Researcher: The target is a bacterial DUF86 domain-containing protein, and the binder is an antibody Fv.

Target sequence: MPRDEAALLDAARFAQNIQDLMQGIDRHHFNSDLRTQSAILYQLTVLGEAVKRLSMEFRQRHLEIEWKAIAGLRDKVTHQYDQVDLDIVWETVQRDIPDFLEKLAPLLPPNPS

Starting design: VH: QVQLQESGPGLVKPSETLSLTCTVSGFPISIYYIHWVRQAPGKGLEWLGVIYSKGKATYNTPFTSRLTISVDTSKNQFSLKLSSVTAADTAVYYCARGFSMTMSHWGQGTLVTVSS VL: EIVLTQSPDFQSVTPKEKVTITCRASQSIEYLLHWYQQKPDQSPKLLIKHASSLHSGIPSRFSGSGSGTDFTLTINSLEAEDAATYYCQQYGSGLTTFGQGTKLEIK

How does this design sit?

Modeller: All structures and outcomes here are computed predictions, not measurements. Numbering runs sequentially along each chain; binder residues are marked heavy or light, and the rest are the target's.

Heavy Y33, Y52 and T58 gather around target Q19, D20 and Q23, where a helix runs into a loop. Heavy F99 rests on another helix at target P98, L101 and E102, while heavy R97 and light K49 form salt bridges with E102 and D99, respectively. Light E30 pairs with R27, and the light chain also covers target W90, E91, Q94 and R95. This design is the current lead until a variant outranks it.

Researcher: What does light E30W, in CDR-L1, do?

Modeller: It ranks far lower. The glutamate forms a salt bridge with target R27 and a hydrogen bond with W90. Tryptophan offers neither the charge nor the acceptor, which may explain the drop, though the variant cannot be placed reliably.

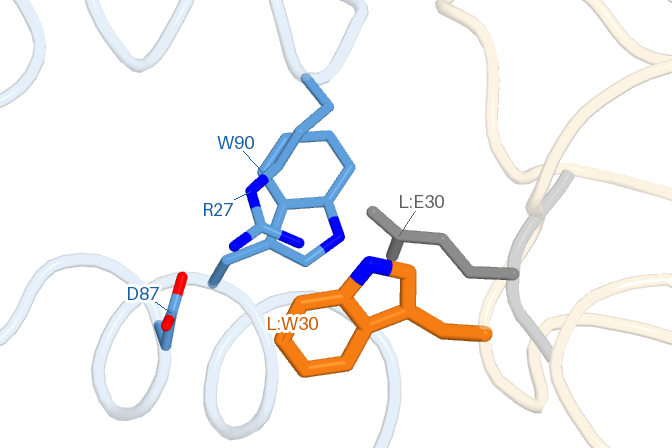
Light E30W near target R27, D87 and W90, with the old side chain gray, the new one orange and target residues blue. The close-ups each come from a single predicted structure, whose polar contacts are dashed; the description keeps to bonds found in a majority of the models.

Researcher: And light S93N, in CDR-L3?

Modeller: The ranking hardly moves, so serine stays. Both neutral, polar side chains only graze target D26.

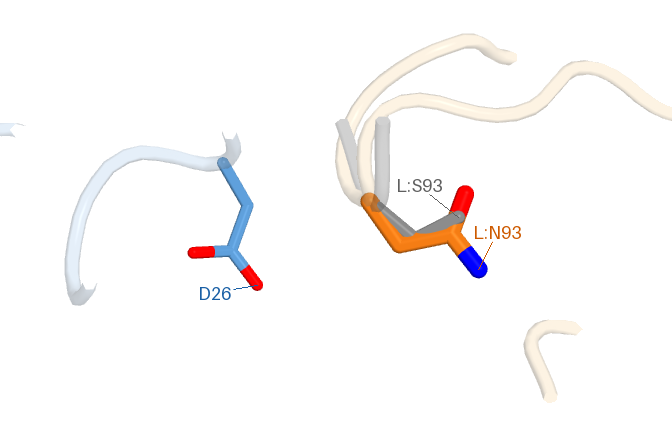
Light S93N beside target D26.

Researcher: How does heavy F99R fare in CDR-H3?

Modeller: Much lower, with no dependable pose. Phenylalanine lies against target P98, L101 and E102, and a charged group may be poorly suited to that partly nonpolar patch.

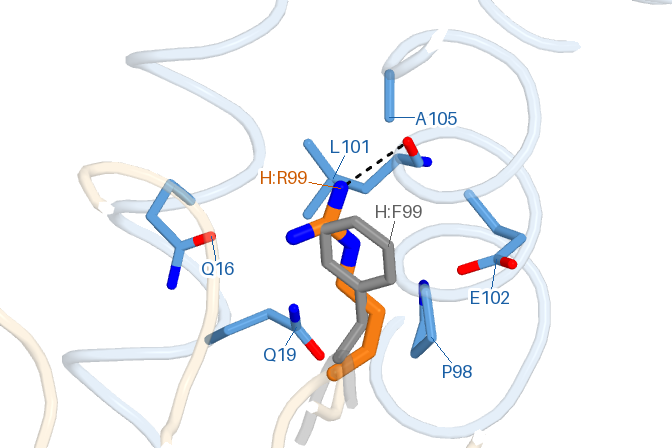
Heavy F99R with target P98, L101 and E102 among the surrounding residues.

Researcher: What about heavy F99P?

Modeller: It ranks about level and is not kept. Proline loses target L101 but still meets P98 and E102, suggesting that an aromatic ring is not essential.

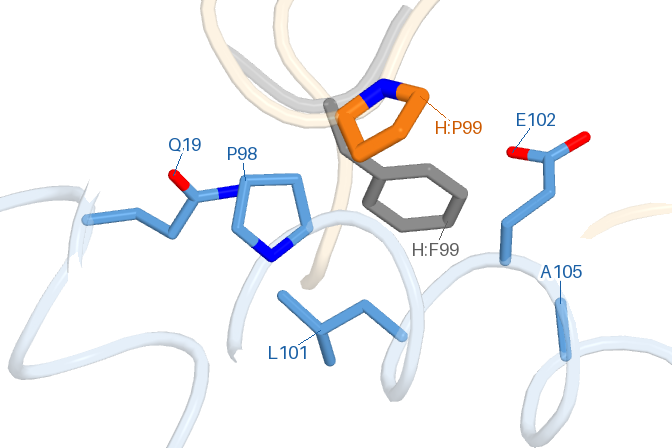
Heavy F99P near target P98, L101 and E102.

Researcher: Suppose heavy Y52E, in CDR-H2, comes with light G94T, in CDR-L3?

Modeller: That variant ranks lower. Heavy Y52 lies against target Q23, whereas glutamate brings a negative charge close to D20. Light T94 presses on target G24, I25 and D26, which glycine only brushes. Elsewhere, light H50 gains a hydrogen bond to D99 and light E30 loses its packing on R27. Repulsion and crowding are both plausible, but the pair does not separate them.

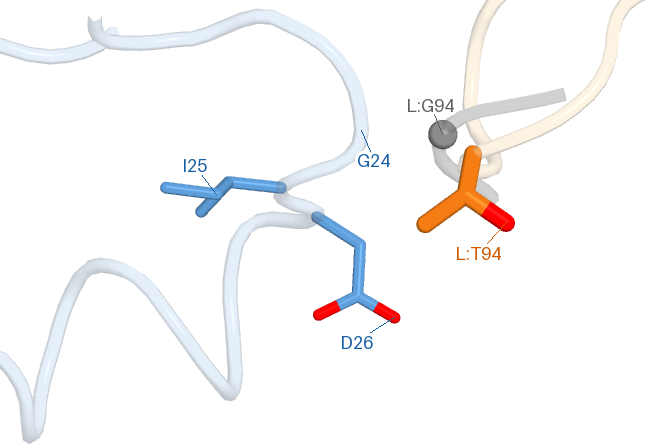
Light G94T beside target G24, I25 and D26.

Researcher: And heavy T58A with light H50F, in CDR-H2 and CDR-L2?

Modeller: Together they rank far lower, without a trustworthy pose. In the current lead, heavy T58 hydrogen-bonds to target Q23, while light H50 bonds to the backbone of Q94 and leans on R95. Neither new side chain can make those hydrogen bonds, so either loss could matter.

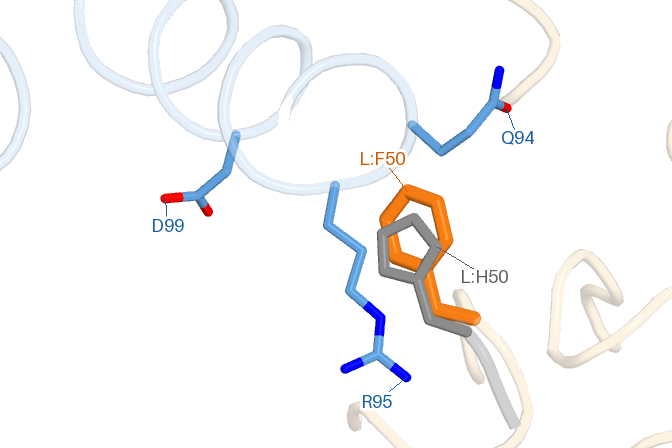
Light H50F near target Q94, R95 and D99.

Researcher: What comes of heavy Y32R, in CDR-H1, with light G94D?

Modeller: A far lower rank. The pair replaces a tyrosine resting on target A105 and adds an acid at a position near D26. Either could hurt, but the placement is too uncertain to show how.

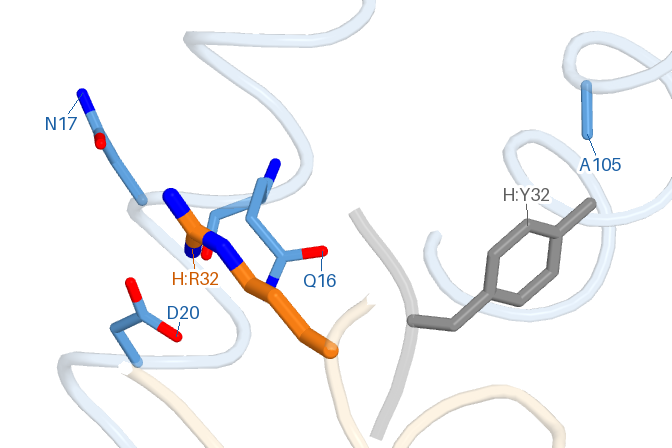
Heavy Y32R, laid onto the earlier design's pose, with target Q16, N17, D20 and A105.

Researcher: How about heavy K54P with light Y31F?

Modeller: This also ranks far lower and has no reliable pose. Heavy K54 only skims target N17, and light Y31 sits against E91. Proline might distort CDR-H2, or CDR-L1 might need the tyrosine hydroxyl; the contacts do not settle it.

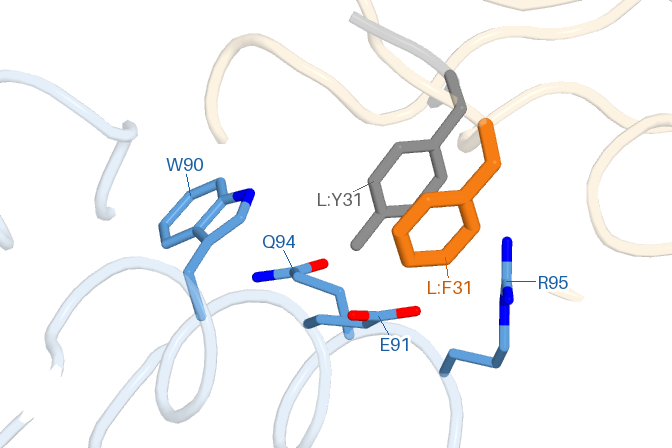
Light Y31F near target W90, E91, Q94 and R95.

Researcher: Where does light S93E land?

Modeller: Lower than the current lead. Contact with target D26 remains marginal, and heavy Y33 even gains a hydrogen bond to Q16. Since neutral asparagine is tolerated here, repulsion from D26 is a reasonable inference.

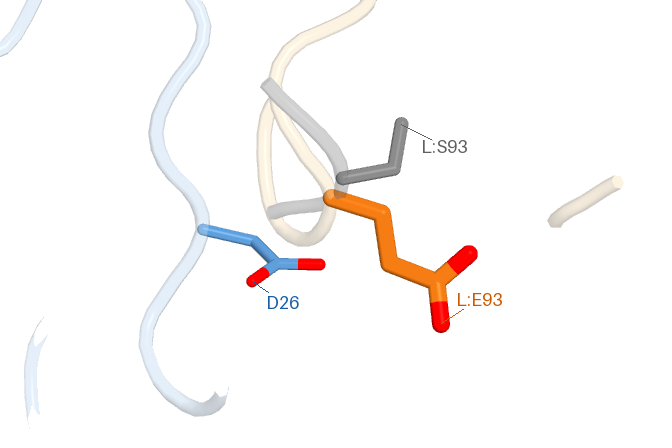
Light S93E beside target D26.

Researcher: What does heavy Y52N do?

Modeller: It ranks far higher and becomes the current lead. Where tyrosine simply rests on target Q23, asparagine hydrogen-bonds to both D20 and Q23. Heavy K56 also settles against Q23, although light E30 loses its packing on R27 and light K49 its salt bridge to D99. A small, neutral amide seems to suit this polar spot, without the like charge that glutamate brings.

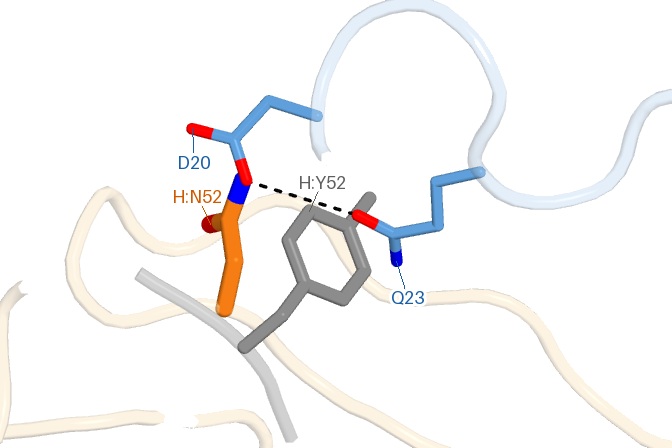
Heavy Y52N with target D20 and Q23.

Researcher: On that background, what about light G94L?

Modeller: It ranks lower. Leucine fits against target G24, I25 and D26, which glycine scarcely reaches, so added contact is not necessarily a benefit.

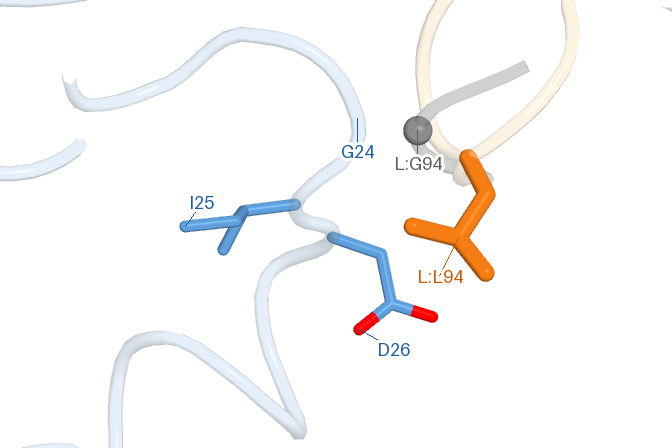
Light G94L beside target G24, I25 and D26.

Researcher: And light G94V?

Modeller: Lower again. Valine meets the same target loop. Every variant replacing this glycine falls, which suggests that the close approach needs its small size or backbone freedom.

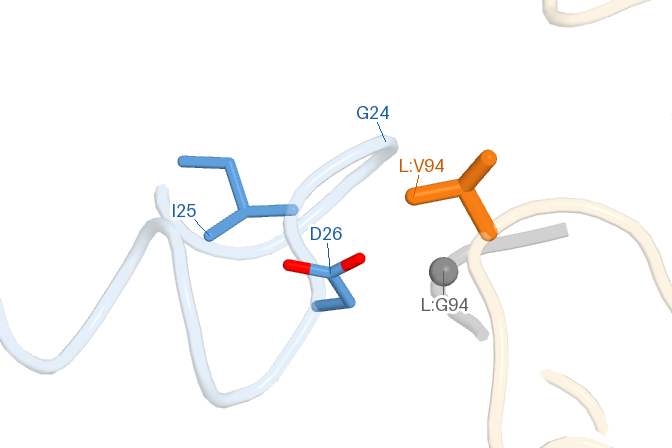
Light G94V beside target G24, I25 and D26.

Researcher: How do heavy Y33H and heavy T102R, in CDR-H1 and CDR-H3, fare together?

Modeller: They rank higher, and both join heavy Y52N in the current lead. Histidine keeps tyrosine's packing on target Q19 and Q23 and its hydrogen bond to D20, but drops those to the backbone of Q19 and D20. Heavy T102 has no lasting contact, whereas arginine lies on target P98 and forms salt bridges with D99 and E102.

Packing also appears between heavy I31 and Q16, heavy V50 and Q23, and light H50 and Q94. Heavy N52 loses its bond to D20, heavy K56 its packing on Q23, and light Y31 its packing on R95. The salt bridges are a plausible benefit, but neither mutation is seen alone.

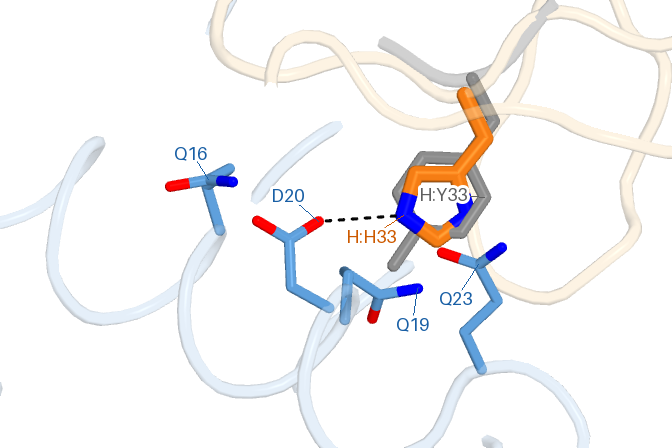
Heavy Y33H near target Q16, Q19, D20 and Q23.

Researcher: What about heavy S100G, in CDR-H3?

Modeller: There is no real change, so it is not carried forward. Serine now only brushes target Q19, Q94 and P98. Glycine makes a backbone hydrogen bond to Q19, and light H55 gains a bond to E102, without evident benefit.

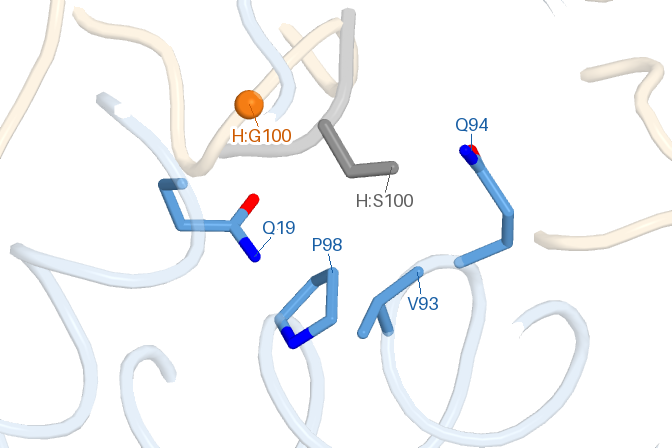
Heavy S100G with target Q19, V93, Q94 and P98.

Researcher: And light L32G, in CDR-L1?

Modeller: It ranks about the same, and leucine stays. Packing on target W90 and Q94 disappears at this position, but light Y91 meets Q94 and heavy K56 meets Q23, perhaps compensating.

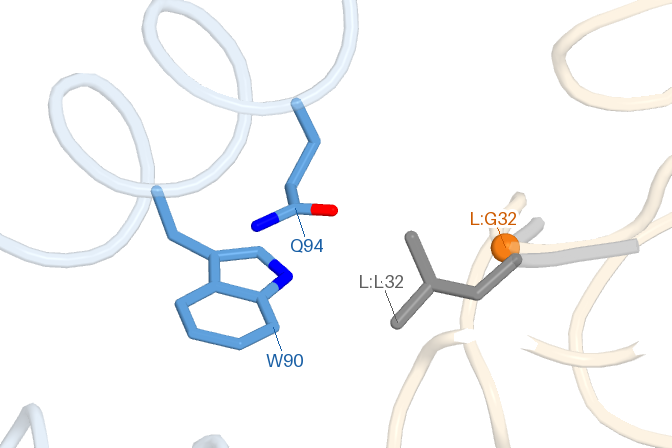
Light L32G near target W90 and Q94.

Researcher: How does light G92K, in CDR-L3, compare?

Modeller: It roughly ties, leaving the current lead in place. Glycine grazes target D26, and lysine makes only glancing contact with D26, R27 and W90.

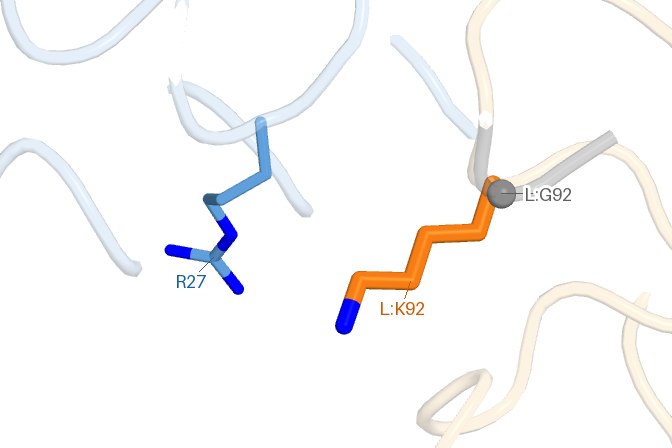
Light G92K beside target R27.

Researcher: What happens with heavy F99K and heavy R102I?

Modeller: The pair ranks lower. Lysine still covers target P98, L101 and E102, but isoleucine gives up arginine's packing and its salt bridges to D99 and E102. Light H50 also loses its packing on Q94. New contacts from heavy I31 to L101, light Y31 to R95 and light Y91 to the M22 backbone apparently fall short. The lost bridges may be responsible, though lysine could contribute.

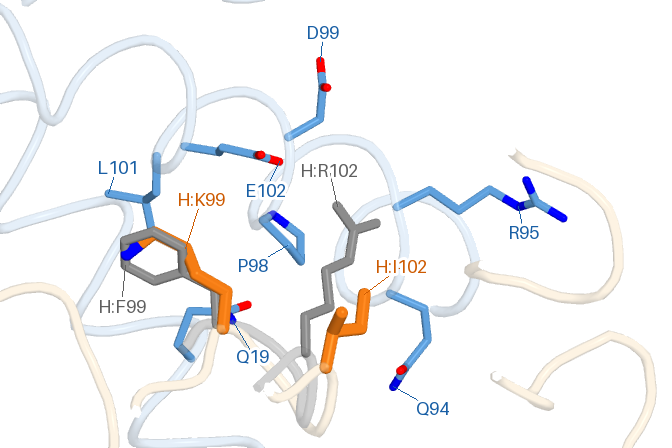
Heavy F99K and heavy R102I near target P98, D99, L101 and E102.

Researcher: And heavy G26H, in CDR-H1, with heavy F99I?

Modeller: The rank is essentially unchanged, and neither is kept. Histidine just reaches target P110, where glycine has no stable contact. Isoleucine preserves the packing on P98, L101 and E102, consistent with that patch accepting several nonpolar shapes.

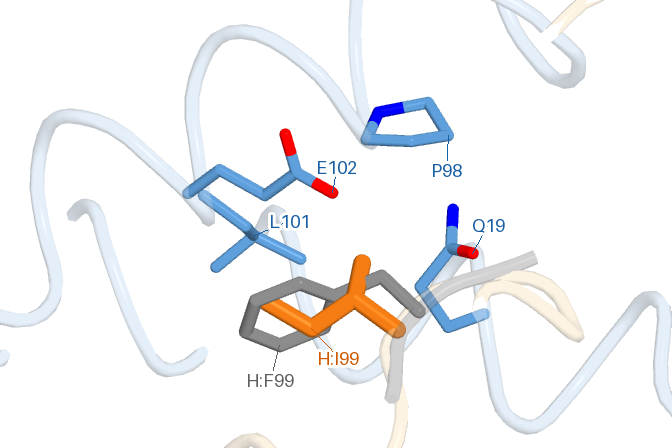
Heavy F99I with target Q19, P98, L101 and E102.

Researcher: Which design ranks highest overall?

Modeller: The one carrying heavy Y33H, Y52N and T102R. It ranks far higher than the start, with a confidently predicted interface.

Its sequence: VH: QVQLQESGPGLVKPSETLSLTCTVSGFPISIYHIHWVRQAPGKGLEWLGVINSKGKATYNTPFTSRLTISVDTSKNQFSLKLSSVTAADTAVYYCARGFSMRMSHWGQGTLVTVSS VL: EIVLTQSPDFQSVTPKEKVTITCRASQSIEYLLHWYQQKPDQSPKLLIKHASSLHSGIPSRFSGSGSGTDFTLTINSLEAEDAATYYCQQYGSGLTTFGQGTKLEIK

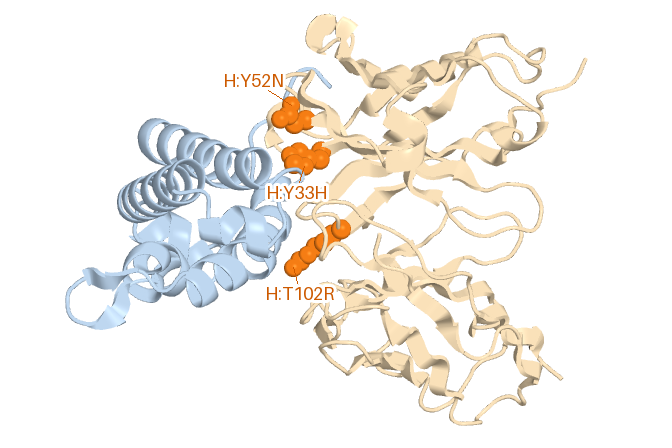
The whole final complex, with the target pale blue, the binder pale orange and side chains that differ from the start as orange spheres.

Researcher: So what does this target want from a binder?

Modeller: Around target D20 and Q23, the predictions favor polar hydrogen-bonding partners, most clearly asparagine at heavy 52, alongside heavy H33 and T58. On the helix bearing target P98 through E102, they favor a nonpolar side chain at heavy 99 and, on evidence from paired mutations, arginine at heavy 102 to meet the acids. They also favor keeping light E30 against target R27 and W90, glycine at light 94 and, less certainly, light H50 by target Q94 and R95.

They disfavor arginine at heavy 99, tryptophan at light 30, added bulk against the target loop from G24 to D26, and new acidic side chains near D26 or, probably, D20.